# Fitting a minibinder to thiamine-phosphate synthase

The binder covers a largely helical surface of thiamine-phosphate synthase from an Acidobacteriota bacterium, where leucine, alanine and phenylalanine side chains lie among aspartates and arginines. Every structure and binding outcome here is a prediction drawn from a modeled interface, not a measurement.

Target sequence: MISTTSSSGAGSVPLTSSLLAISDRASLRISMADWLSALGKAGIGAVQIREKDLDDRDLYDLARLARTLLPPTTRLLVNGRLDVALAAGADGVHLPADGVPVGALRERFGEGVLIGRSTHTVEEVERARDEGADYVTFGPVFATPGKGAPVGLEGLARAAAAGVPVFALGGVTLERLGSLAGVGVAGVAAIRLFQSIQDLMEVARTAHEAFGRA

Starting binder, 71 residues: RRRRFDVDFDDFDDDLSPEDRRKVRRMFEILEDNPGLSNSQLISFFRFAPDVIDFAAFRVFFRVYLRLLLQ

The two are predicted to dock like this:
């Protein structure tokens, strides 16, 4: 019964995918519509719209497009803008590290929206857990140009043990999925890993092998 | 009862068109008239509000709402 797959209501359930694809339209060689459709066909289970330079109307239009093109079972998050997420029918919001407090949104909206949070230290992971985040991203795990020192697999392991789903972020490649799964994270979040649409089926298959799900 | 929305309509951003200001004010009036909304009812309200007042007014409404919530 697919009619109850509305991600906005009672279906605002935990993020169960091991893969969170993050948009960056400026680096794509194809249209956002083609990219979103390809993610859906490959069974990528979660997508975050992250387009900081779009004005409010264009971001809203993009989020609505994403909701339309992605299967209703795909979790859809909008970076930073809960208002856009609600208006577009997305499942929730991904908050930057310095964004609105997770706890304030959780208290007001209860379990009806997904809330993710960017984190860079175990203390931030623990705070997000205590405030009620549904998941966190944690990174950069591997060396990333223009970023500070990577947290590494040991740092990632400490974050993964904190008691909230952790998605590894920063320097994630197909070849690294096995070692990341071995750490105990819930999955991976990435921009570049998902941009070559001809590779998406292999990404999904490799994640399924490494994490037991896609 | 703790203050929910001590909304003074003079706190609205004066850059709004008169029509958009009325739309935003109406949304706050609805919330004030319905203080016992459950979390799911509130989410439904925010998900449908853009269809009622359009997205342009809705984003202003939500920004003001969030500011009040975080005070």
């Amino acid at each position: 019964m697919i009619s109850t797959t509305s991600s906005s209501g009672a279906g605002s359930v935990p993020l169960t995918s091991s893969l969170l694809a993050i948009s960056d339209r400026a680096s794509l060689r194809i249209s956002m519509a083609d990219w979103l459709s390809a993610l859906g066909k490959a069974g990528i289970g979660a997508v975050q719209i992250r387009e900081k330079d779009l004005d409010d109307r264009d971001l809203y239009d993009l989020a609505r497009l994403a909701r339309t093109l992605l299967p209703p079972t795909t979790r859809l998050l909008v970076n930073g803008r809960l208002d856009v997420a609600l208006a577009a029918g997305a499942d929730g919001v991904h908050l930057p590290a310095d964004g609105v407090p997770v706890g304030a949104l959780r208290e007001r909206f209860g379990e009806g929206v997904l809330i993710g949070r960017s984190t860079h230290t175990v203390e931030e992971v623990e705070r997000a857990r205590d405030e009620g985040a549904d998941y966190v991203t944690f990174g950069p795990v591997f060396a990333t140009p223009g970023k500070g020192a990577p947290v590494g697999l040991e740092g990632l392991a400490r974050a993964a043990a904190a008691g909230v789903p952790v998605f590894a972020l920063g320097g994630v490649t197909l070849e690294r999925l096995g070692s990341l799964a071995g750490v105990g994270v819930a999955g991976v979040a990435a921009i570049r890993l998902f941009q070559s649409i001809q590779d998406l089926m292999e990404v999904a298959r490799t994640a399924h092998e490494a994490f037991g799900r896609a | 009862r703790r203050r929910r929305f001590d909304v003074d309509f003079d706190d609205f951003d004066d850059d709004l068109s008169p029509e958009d200001r009325r739309k935003v004010r109406r949304m706050f009036e609805i919330l004030e008239d319905n203080p016992g909304l459950s979390n799911s009812q509130l989410i439904s309200f925010f998900r449908f509000a853009p269809d009622v007042i359009d997205f342009a007014a809705f984003r202003v409404f939500f920004r003001v709402y969030l500011r009040l919530l975080l005070q």

The binder meets this surface with helices 2 and 3. Each trial edits the best design so far and is compared with it. Edited residues belong to the binder, and the residues they touch belong to the target.

## The surface around target Leu86 and Ala87

Trial 1 makes p.Phe55Glu + p.Phe58Val + p.Leu68Phe in helix 3. Phe55 rests against Asp56, Tyr60, Val84 and Ala87, Phe58 covers Asp83 and Ala87, and Leu68 has no lasting contact. Predicted affinity falls sharply, and the binder cannot be placed reliably. Shrinking two aromatic side chains while bringing negative charge toward target Asp56 is a plausible cause.

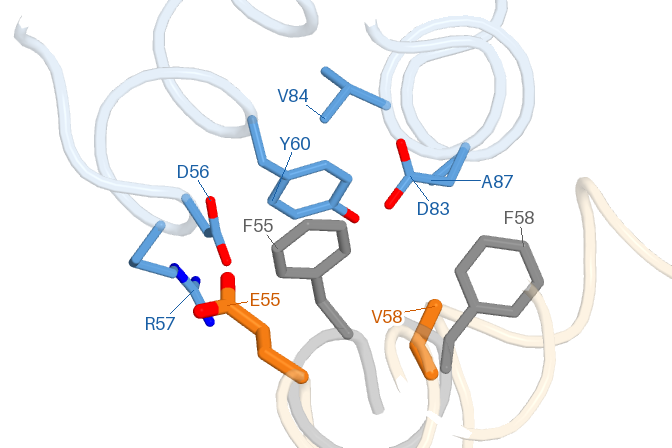
Edits p.Phe55Glu + p.Phe58Val are overlaid on the earlier pose near target Tyr60 and Ala87, with old side chains gray, new ones orange and target residues blue. In every panel, a dashed line is a polar contact in that particular model; the text follows the consensus of the predictions, so the two can differ.

Trial 2 tries p.Arg47Lys + p.Phe61Val. Arg47, in helix 2, hydrogen-bonds to the backbones of Ser8, Leu86 and Ala90; Phe61, in helix 3, has no regular partner. The variant is expected to be a much weaker binder. Its position is uncertain, so contacts cannot show which edit matters.

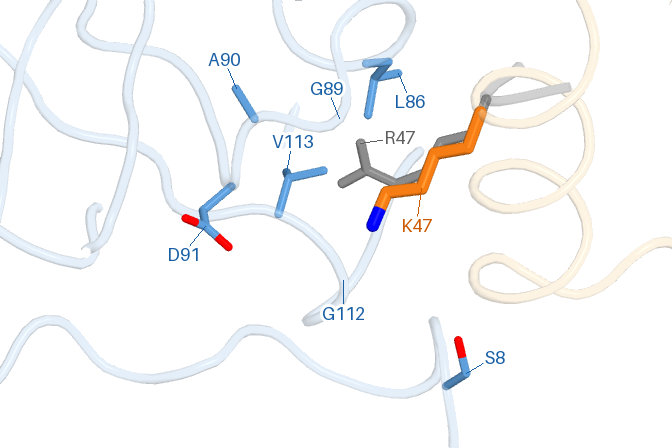
Edit p.Arg47Lys appears beside target Ser8, Leu86 and Ala90.

Trial 3, p.Asn39Tyr + p.Arg47Tyr, replaces the same arginine and a helix 2 asparagine that hydrogen-bonds to the Arg108 backbone and touches Phe109 and Gly110. Predicted affinity drops steeply. No dependable complex emerges, perhaps because two bulky rings fit poorly against the target's backbone.

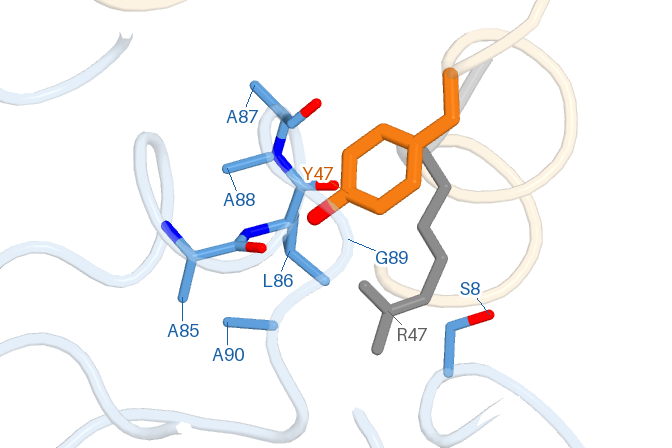
Edit p.Arg47Tyr is overlaid on the earlier pose near target Ser8 and Leu86.

Trial 4 combines p.Arg2Pro + p.Leu42Arg + p.Ile43Met. Arg2 is a loop residue without stable contacts; in helix 2, Leu42 leans on Arg108 and Ile43 on Phe109, Gly112 and Val113. The edits are expected to reduce affinity. Met43 adds Leu86, but Arg42 only grazes Arg108, possibly through charge repulsion. Despite gains elsewhere, binder Asn39 loses its hydrogen bond and binder Phe46 loses Leu86.

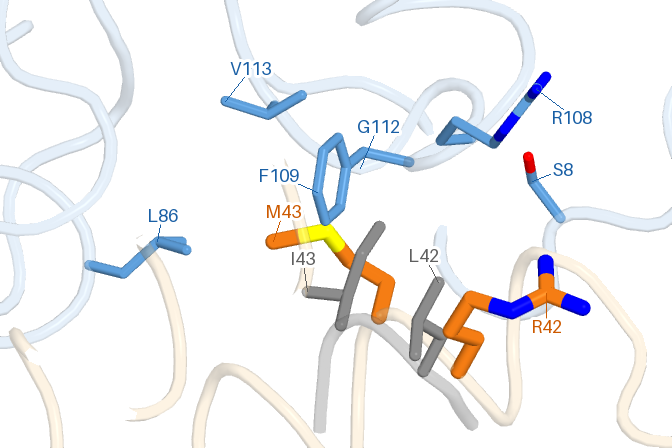
Edits p.Leu42Arg + p.Ile43Met face target Leu86, Arg108 and Phe109.

Trial 5 applies p.Arg47Lys + p.Phe55Ile, still to the starting design, replacing the backbone-bonding arginine and the ring beside Tyr60. Predicted affinity rises, and both edits are kept. Lys47 gives up the hydrogen bonds and meets Gly89, while Ile55 lies against Asp56, Arg57 and Tyr60. Binder Pro50 gains Tyr60, and binder Asp54 forms a salt bridge with Arg57. Since Lys47 also appears in trial 2, the repacking around Ile55 is the likelier explanation, though neither edit is tested alone.

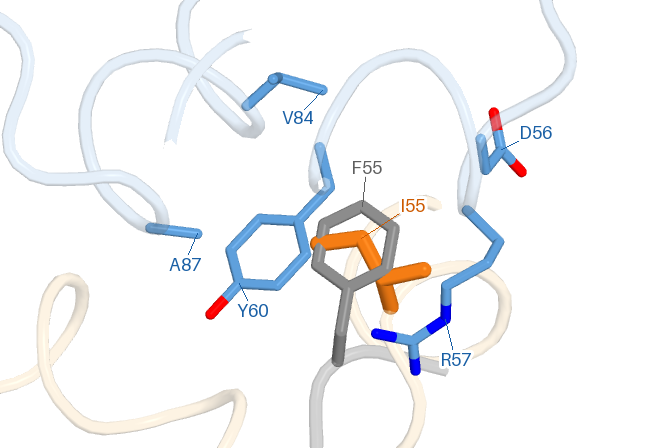
Edit p.Phe55Ile sits among target Asp56, Arg57 and Tyr60.

## The flanks at target Asp56 and Arg108

Trial 6 introduces p.Pro50Phe + p.Arg59Gln. Pro50, in helix 2, touches Tyr60 and Ala87; Arg59, in helix 3, forms a salt bridge with Asp56 while lying near the like-charged Arg81. A much weaker binder is expected. No reliable placement is found, which may reflect the missing charge pair, crowding by the new ring, or both.

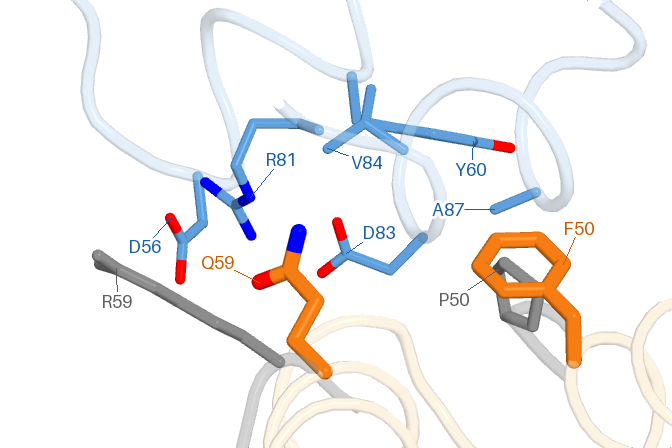
Edits p.Pro50Phe + p.Arg59Gln appear with target Asp56, Tyr60 and Arg81.

Trial 7 makes p.Asn39His + p.Ala56Val + p.Phe58Tyr + p.Leu70Val. Asn39 now touches only Phe109, Phe58 covers Asp83 and Ala87, and Ala56 and Leu70, both in helix 3, brush Asp56 and Ala104 respectively. Predicted affinity falls greatly, and the arrangement is unresolved. Burying a tyrosine hydroxyl could be costly, but four edits obscure the cause.

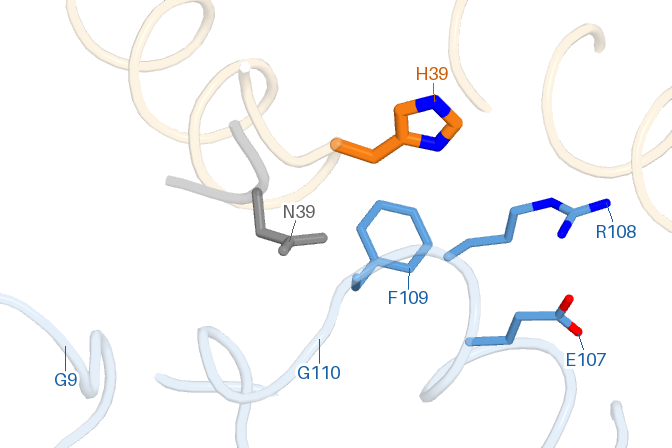
Edit p.Asn39His lies beside target Arg108, Phe109 and Gly110.

Trial 8 tests p.Val52Ile + p.Ala56Ser + p.Leu69Ile. Val52, in helix 2, has no consistent partner, Ala56 grazes Asp56, and Leu69, in helix 3, rests on Arg108. The variant is expected to be a stronger binder and becomes the best design so far. Ser56 hydrogen-bonds to Asp56, while the isoleucines leave their positions' contacts unchanged. Pairing a hydroxyl with a carboxylate may help, although that edit is not isolated.

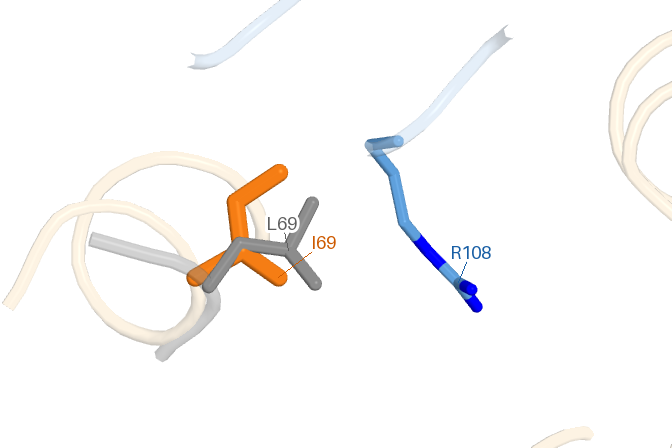
Edit p.Leu69Ile is shown against target Arg108.

## Binder helix 2 and its neighbors

Trial 9 makes p.Phe5Val + p.Lys47Phe + p.Pro50Asn + p.Ser56Gln. Loop residue Phe5 lacks lasting contacts, Lys47 skims Leu86, Ala87 and Gly89, Pro50 meets Tyr60 and Ala87, and Ser56 bonds to Asp56. The edits are expected to reduce affinity severely. The binder has no clear placement; a polar amide may substitute poorly for proline's nonpolar ring.

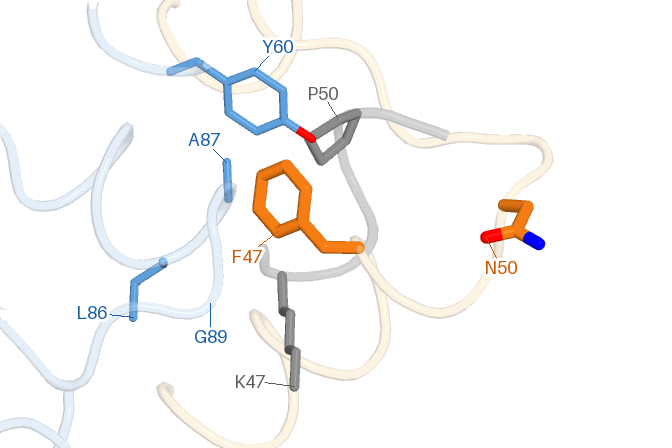
Edits p.Lys47Phe + p.Pro50Asn appear near target Tyr60, Leu86 and Ala87.

Trial 10 tries p.Lys47Glu + p.Leu66Val + p.Leu70Gln. Lys47 has those same light contacts; in helix 3, Leu66 grazes Leu105 and Leu70 covers Val100 and Ala104. Predicted affinity falls sharply. Glu47 keeps the light contacts, Val66 just reaches Val100, and Gln70 retains only Ala104. Thinner nonpolar cover around target Val100 may contribute, as may the charge reversal.

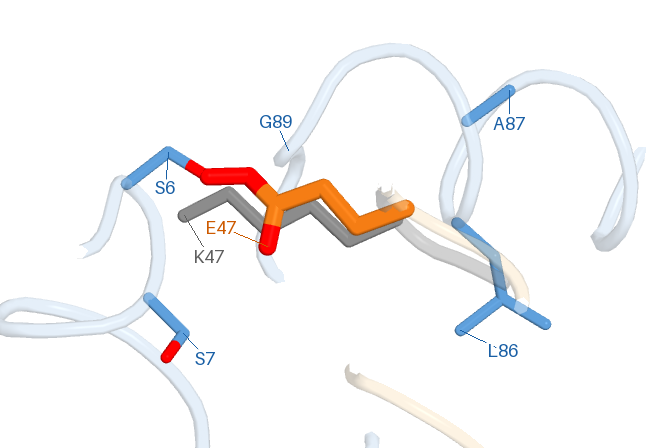
Edit p.Lys47Glu sits near target Leu86, Ala87 and Gly89.

Trial 11, p.Asn39Gln + p.Phe46Ile + p.Pro50Val, lies wholly in helix 2. Asn39 touches Phe109, Phe46 spans Leu86 and Phe109, and Pro50 meets Tyr60 and Ala87. A far weaker binder is expected. The replacements keep these partners, and Gln39 adds a hydrogen bond to the Glu107 backbone. However, binder Ile43 loses Leu86 and Val113, and binder Ser56 loses its hydrogen bond, suggesting that the new shapes disturb the fit elsewhere.

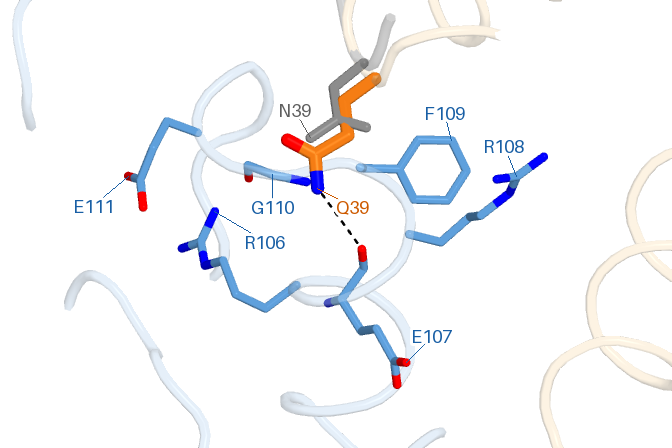
Edit p.Asn39Gln faces target Glu107, Phe109 and Gly110.

## The span from target Asp56 to Phe109

Trial 12 combines p.Phe46Ile + p.Arg59Glu + p.Leu70Met. Phe46 covers Leu86 and Phe109, Arg59 pairs with Asp56, and Leu70 meets Val100 and Ala104. Predicted affinity drops greatly, with no trustworthy complex. Glutamate probably turns attraction to target Asp56 into repulsion, although the other edits may contribute.

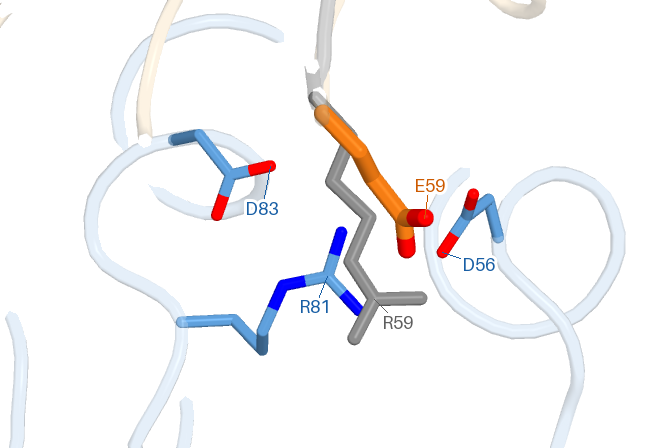
Edit p.Arg59Glu is overlaid on the earlier pose near target Asp56, Arg81 and Asp83.

Trial 13 makes p.Asn39Met + p.Ser56His + p.Arg59Gln, changing a contact with Phe109 and both polar links to Asp56. These edits are expected to reduce affinity greatly. The binder's position is unresolved, and loss of the salt bridge is again a plausible factor.

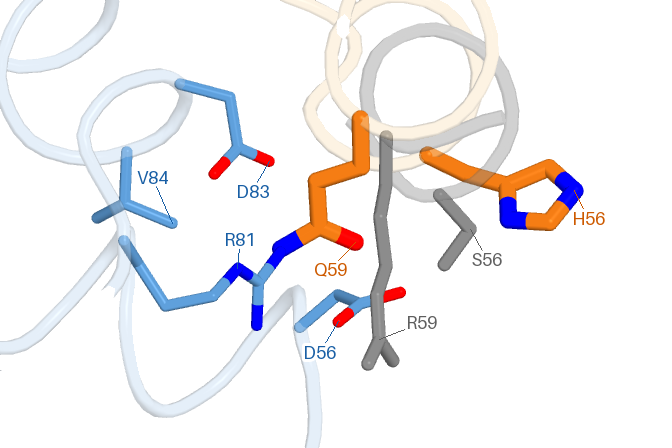
Edits p.Ser56His + p.Arg59Gln are overlaid on the earlier pose near target Asp56 and Arg81.

Trial 14 introduces p.Arg4Asn + p.Leu42Phe + p.Phe46Tyr + p.Ile69Val. Loop residue Arg4 has no regular partner, Leu42 touches Arg108 and Phe109, Phe46 covers Leu86 and Phe109, and Ile69 meets Arg108. Predicted affinity falls steeply, leaving no reliable model. Extra bulk and a hydroxyl may suit this nonpolar patch poorly.

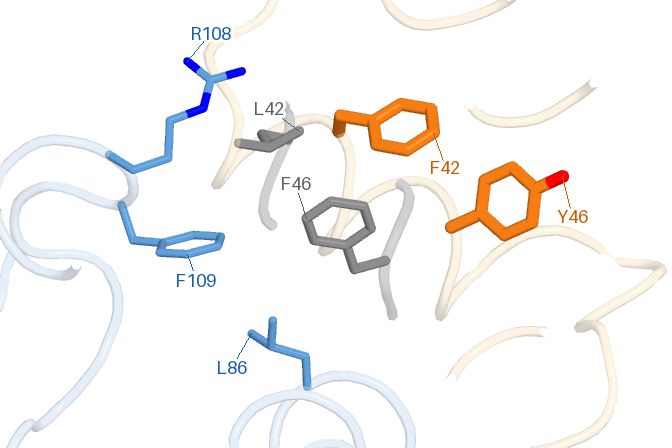
Edits p.Leu42Phe + p.Phe46Tyr are overlaid on the earlier pose near target Leu86, Arg108 and Phe109.

Trial 15 tests p.Asn39Pro + p.Gln41Glu + p.Asp54Pro + p.Ser56Glu. Asn39 touches Phe109, nearby Gln41 lacks stable contacts, loop residue Asp54 pairs with Arg57, and Ser56 bonds to Asp56. The edits are expected to enhance affinity, and all are carried forward. Pro39 meets Phe109 and Gly110, but Glu41 and Pro54 have no lasting partners, and Glu56 only skims Asp56 and Arg57. With the salt bridge and hydrogen bond gone, contacts do not explain the gain. The prolines might stiffen the backbone in a useful shape.

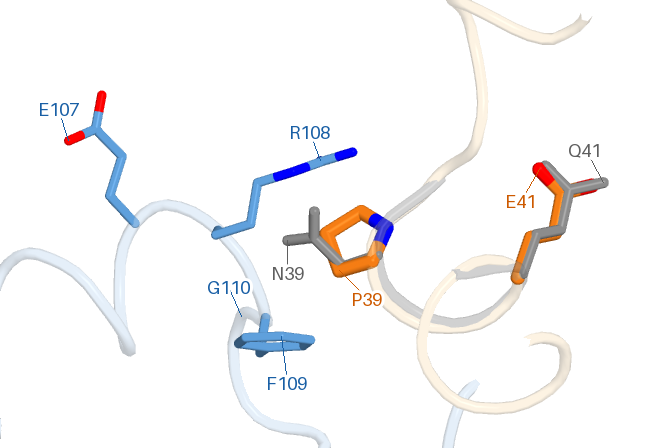
Edits p.Asn39Pro + p.Gln41Glu appear with target Arg108, Phe109 and Gly110.

## The center around target Asp83

Trial 16 makes p.Glu56Gln + p.Phe58Val + p.Tyr65Lys in helix 3. Glu56 brushes Asp56 and Arg57, Phe58 covers Asp83 and Ala87, and Tyr65 hydrogen-bonds to Arg108. The variant is expected to be a much weaker binder, and its placement is uncertain. Valine may leave a gap, as in trial 1, while lysine may repel target Arg108.

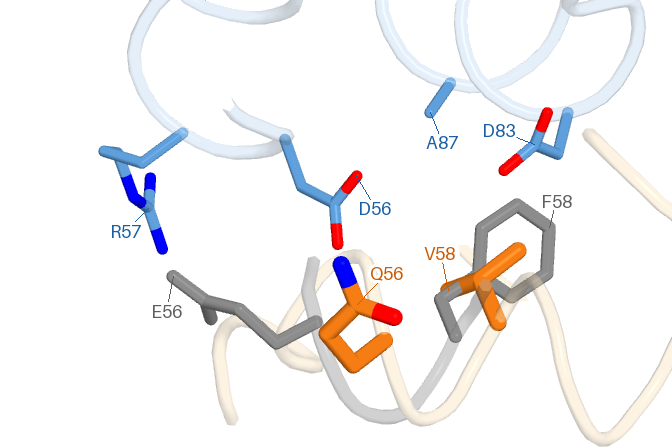
Edits p.Glu56Gln + p.Phe58Val are overlaid on the earlier pose near target Asp56, Asp83 and Ala87.

Trial 17 tries p.Ile55His + p.Phe58Met + p.Phe62Asn along the same helix. Ile55 meets Asp56, Arg57 and Tyr60, Phe58 lies over Asp83 and Ala87, and Phe62 sits among Leu82, Asp83, Leu86 and Phe109. Predicted affinity falls sharply. No dependable complex forms, probably because polar side chains interrupt the helix's hydrophobic face.

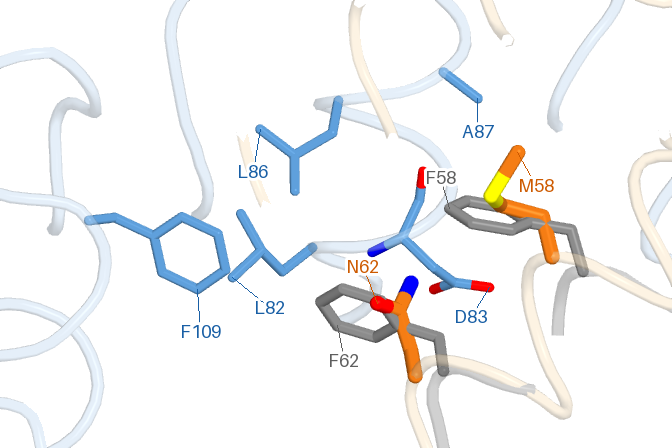
Edits p.Phe58Met + p.Phe62Asn are overlaid on the earlier pose near target Leu82, Leu86 and Phe109.

Trial 18 combines p.Ile43Tyr + p.Lys47Met + p.Arg59Asn. Ile43 nestles among Leu86, Phe109, Gly112 and Val113, Lys47 skims Leu86, Ala87 and Gly89, and Arg59 pairs with Asp56. A far weaker binder is expected, with no clear placement. Tyrosine may be too large for its site, and asparagine cannot supply a salt bridge.

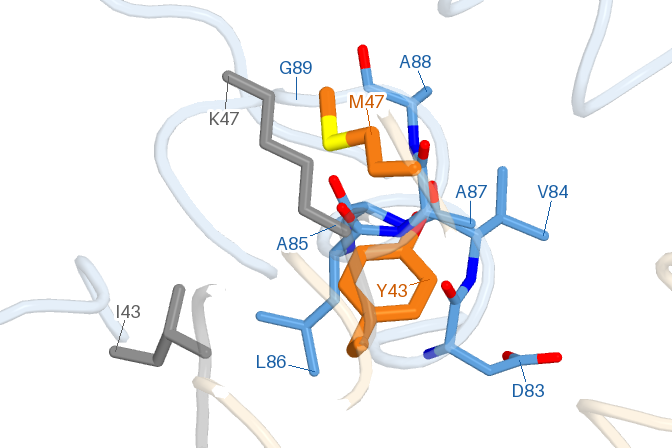
Edits p.Ile43Tyr + p.Lys47Met are overlaid on the earlier pose near target Leu86, Ala87 and Gly89.

## The whole interface

The best design overall comes from trial 15 and also carries the edits of trials 5 and 8, except that Glu56 supersedes Ser56. It is expected to be a much stronger binder than the start.

Final sequence: RRRRFDVDFDDFDDDLSPEDRRKVRRMFEILEDNPGLSPSELISFFKFAPDIIPIEAFRVFFRVYLRLILQ

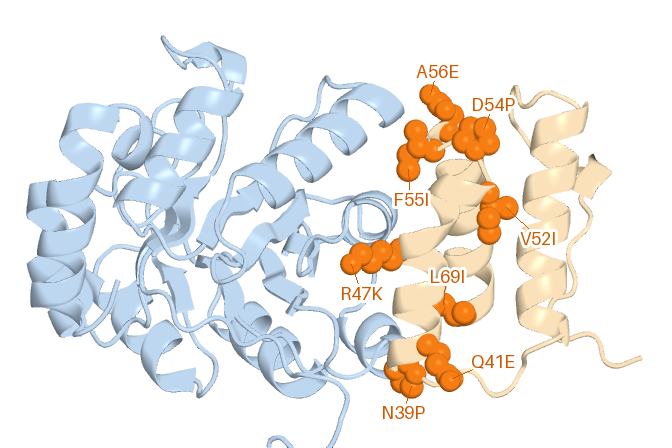
The final complex shows the target in pale blue and the binder in pale orange, with side chains that differ from the start as orange spheres.

The predictions favor a hydrophobic center, with binder Ile43, Phe46 and Phe62 over target Leu86 and Phe109, and binder Phe58 over target Asp83 and Ala87. On one flank, they favor compact nonpolar side chains at binder positions 50 and 55 against target Tyr60, and binder Arg59 paired with target Asp56. On the other, binder Leu42, Ile69 and the hydrogen-bonding Tyr65 surround target Arg108, while binder Pro39 and Leu70 cover target Phe109 and Val100 respectively. Binder positions 47, 54 and 56 can give up polar contacts in a design whose predicted affinity rises.

The predictions disfavor replacing binder Arg59, shrinking the central phenylalanines or making them polar, adding rings along helix 2, and bringing positive side chains against target Arg108 from binder positions 42 or 65. Because every trial changes several residues, these preferences are inferred from combinations.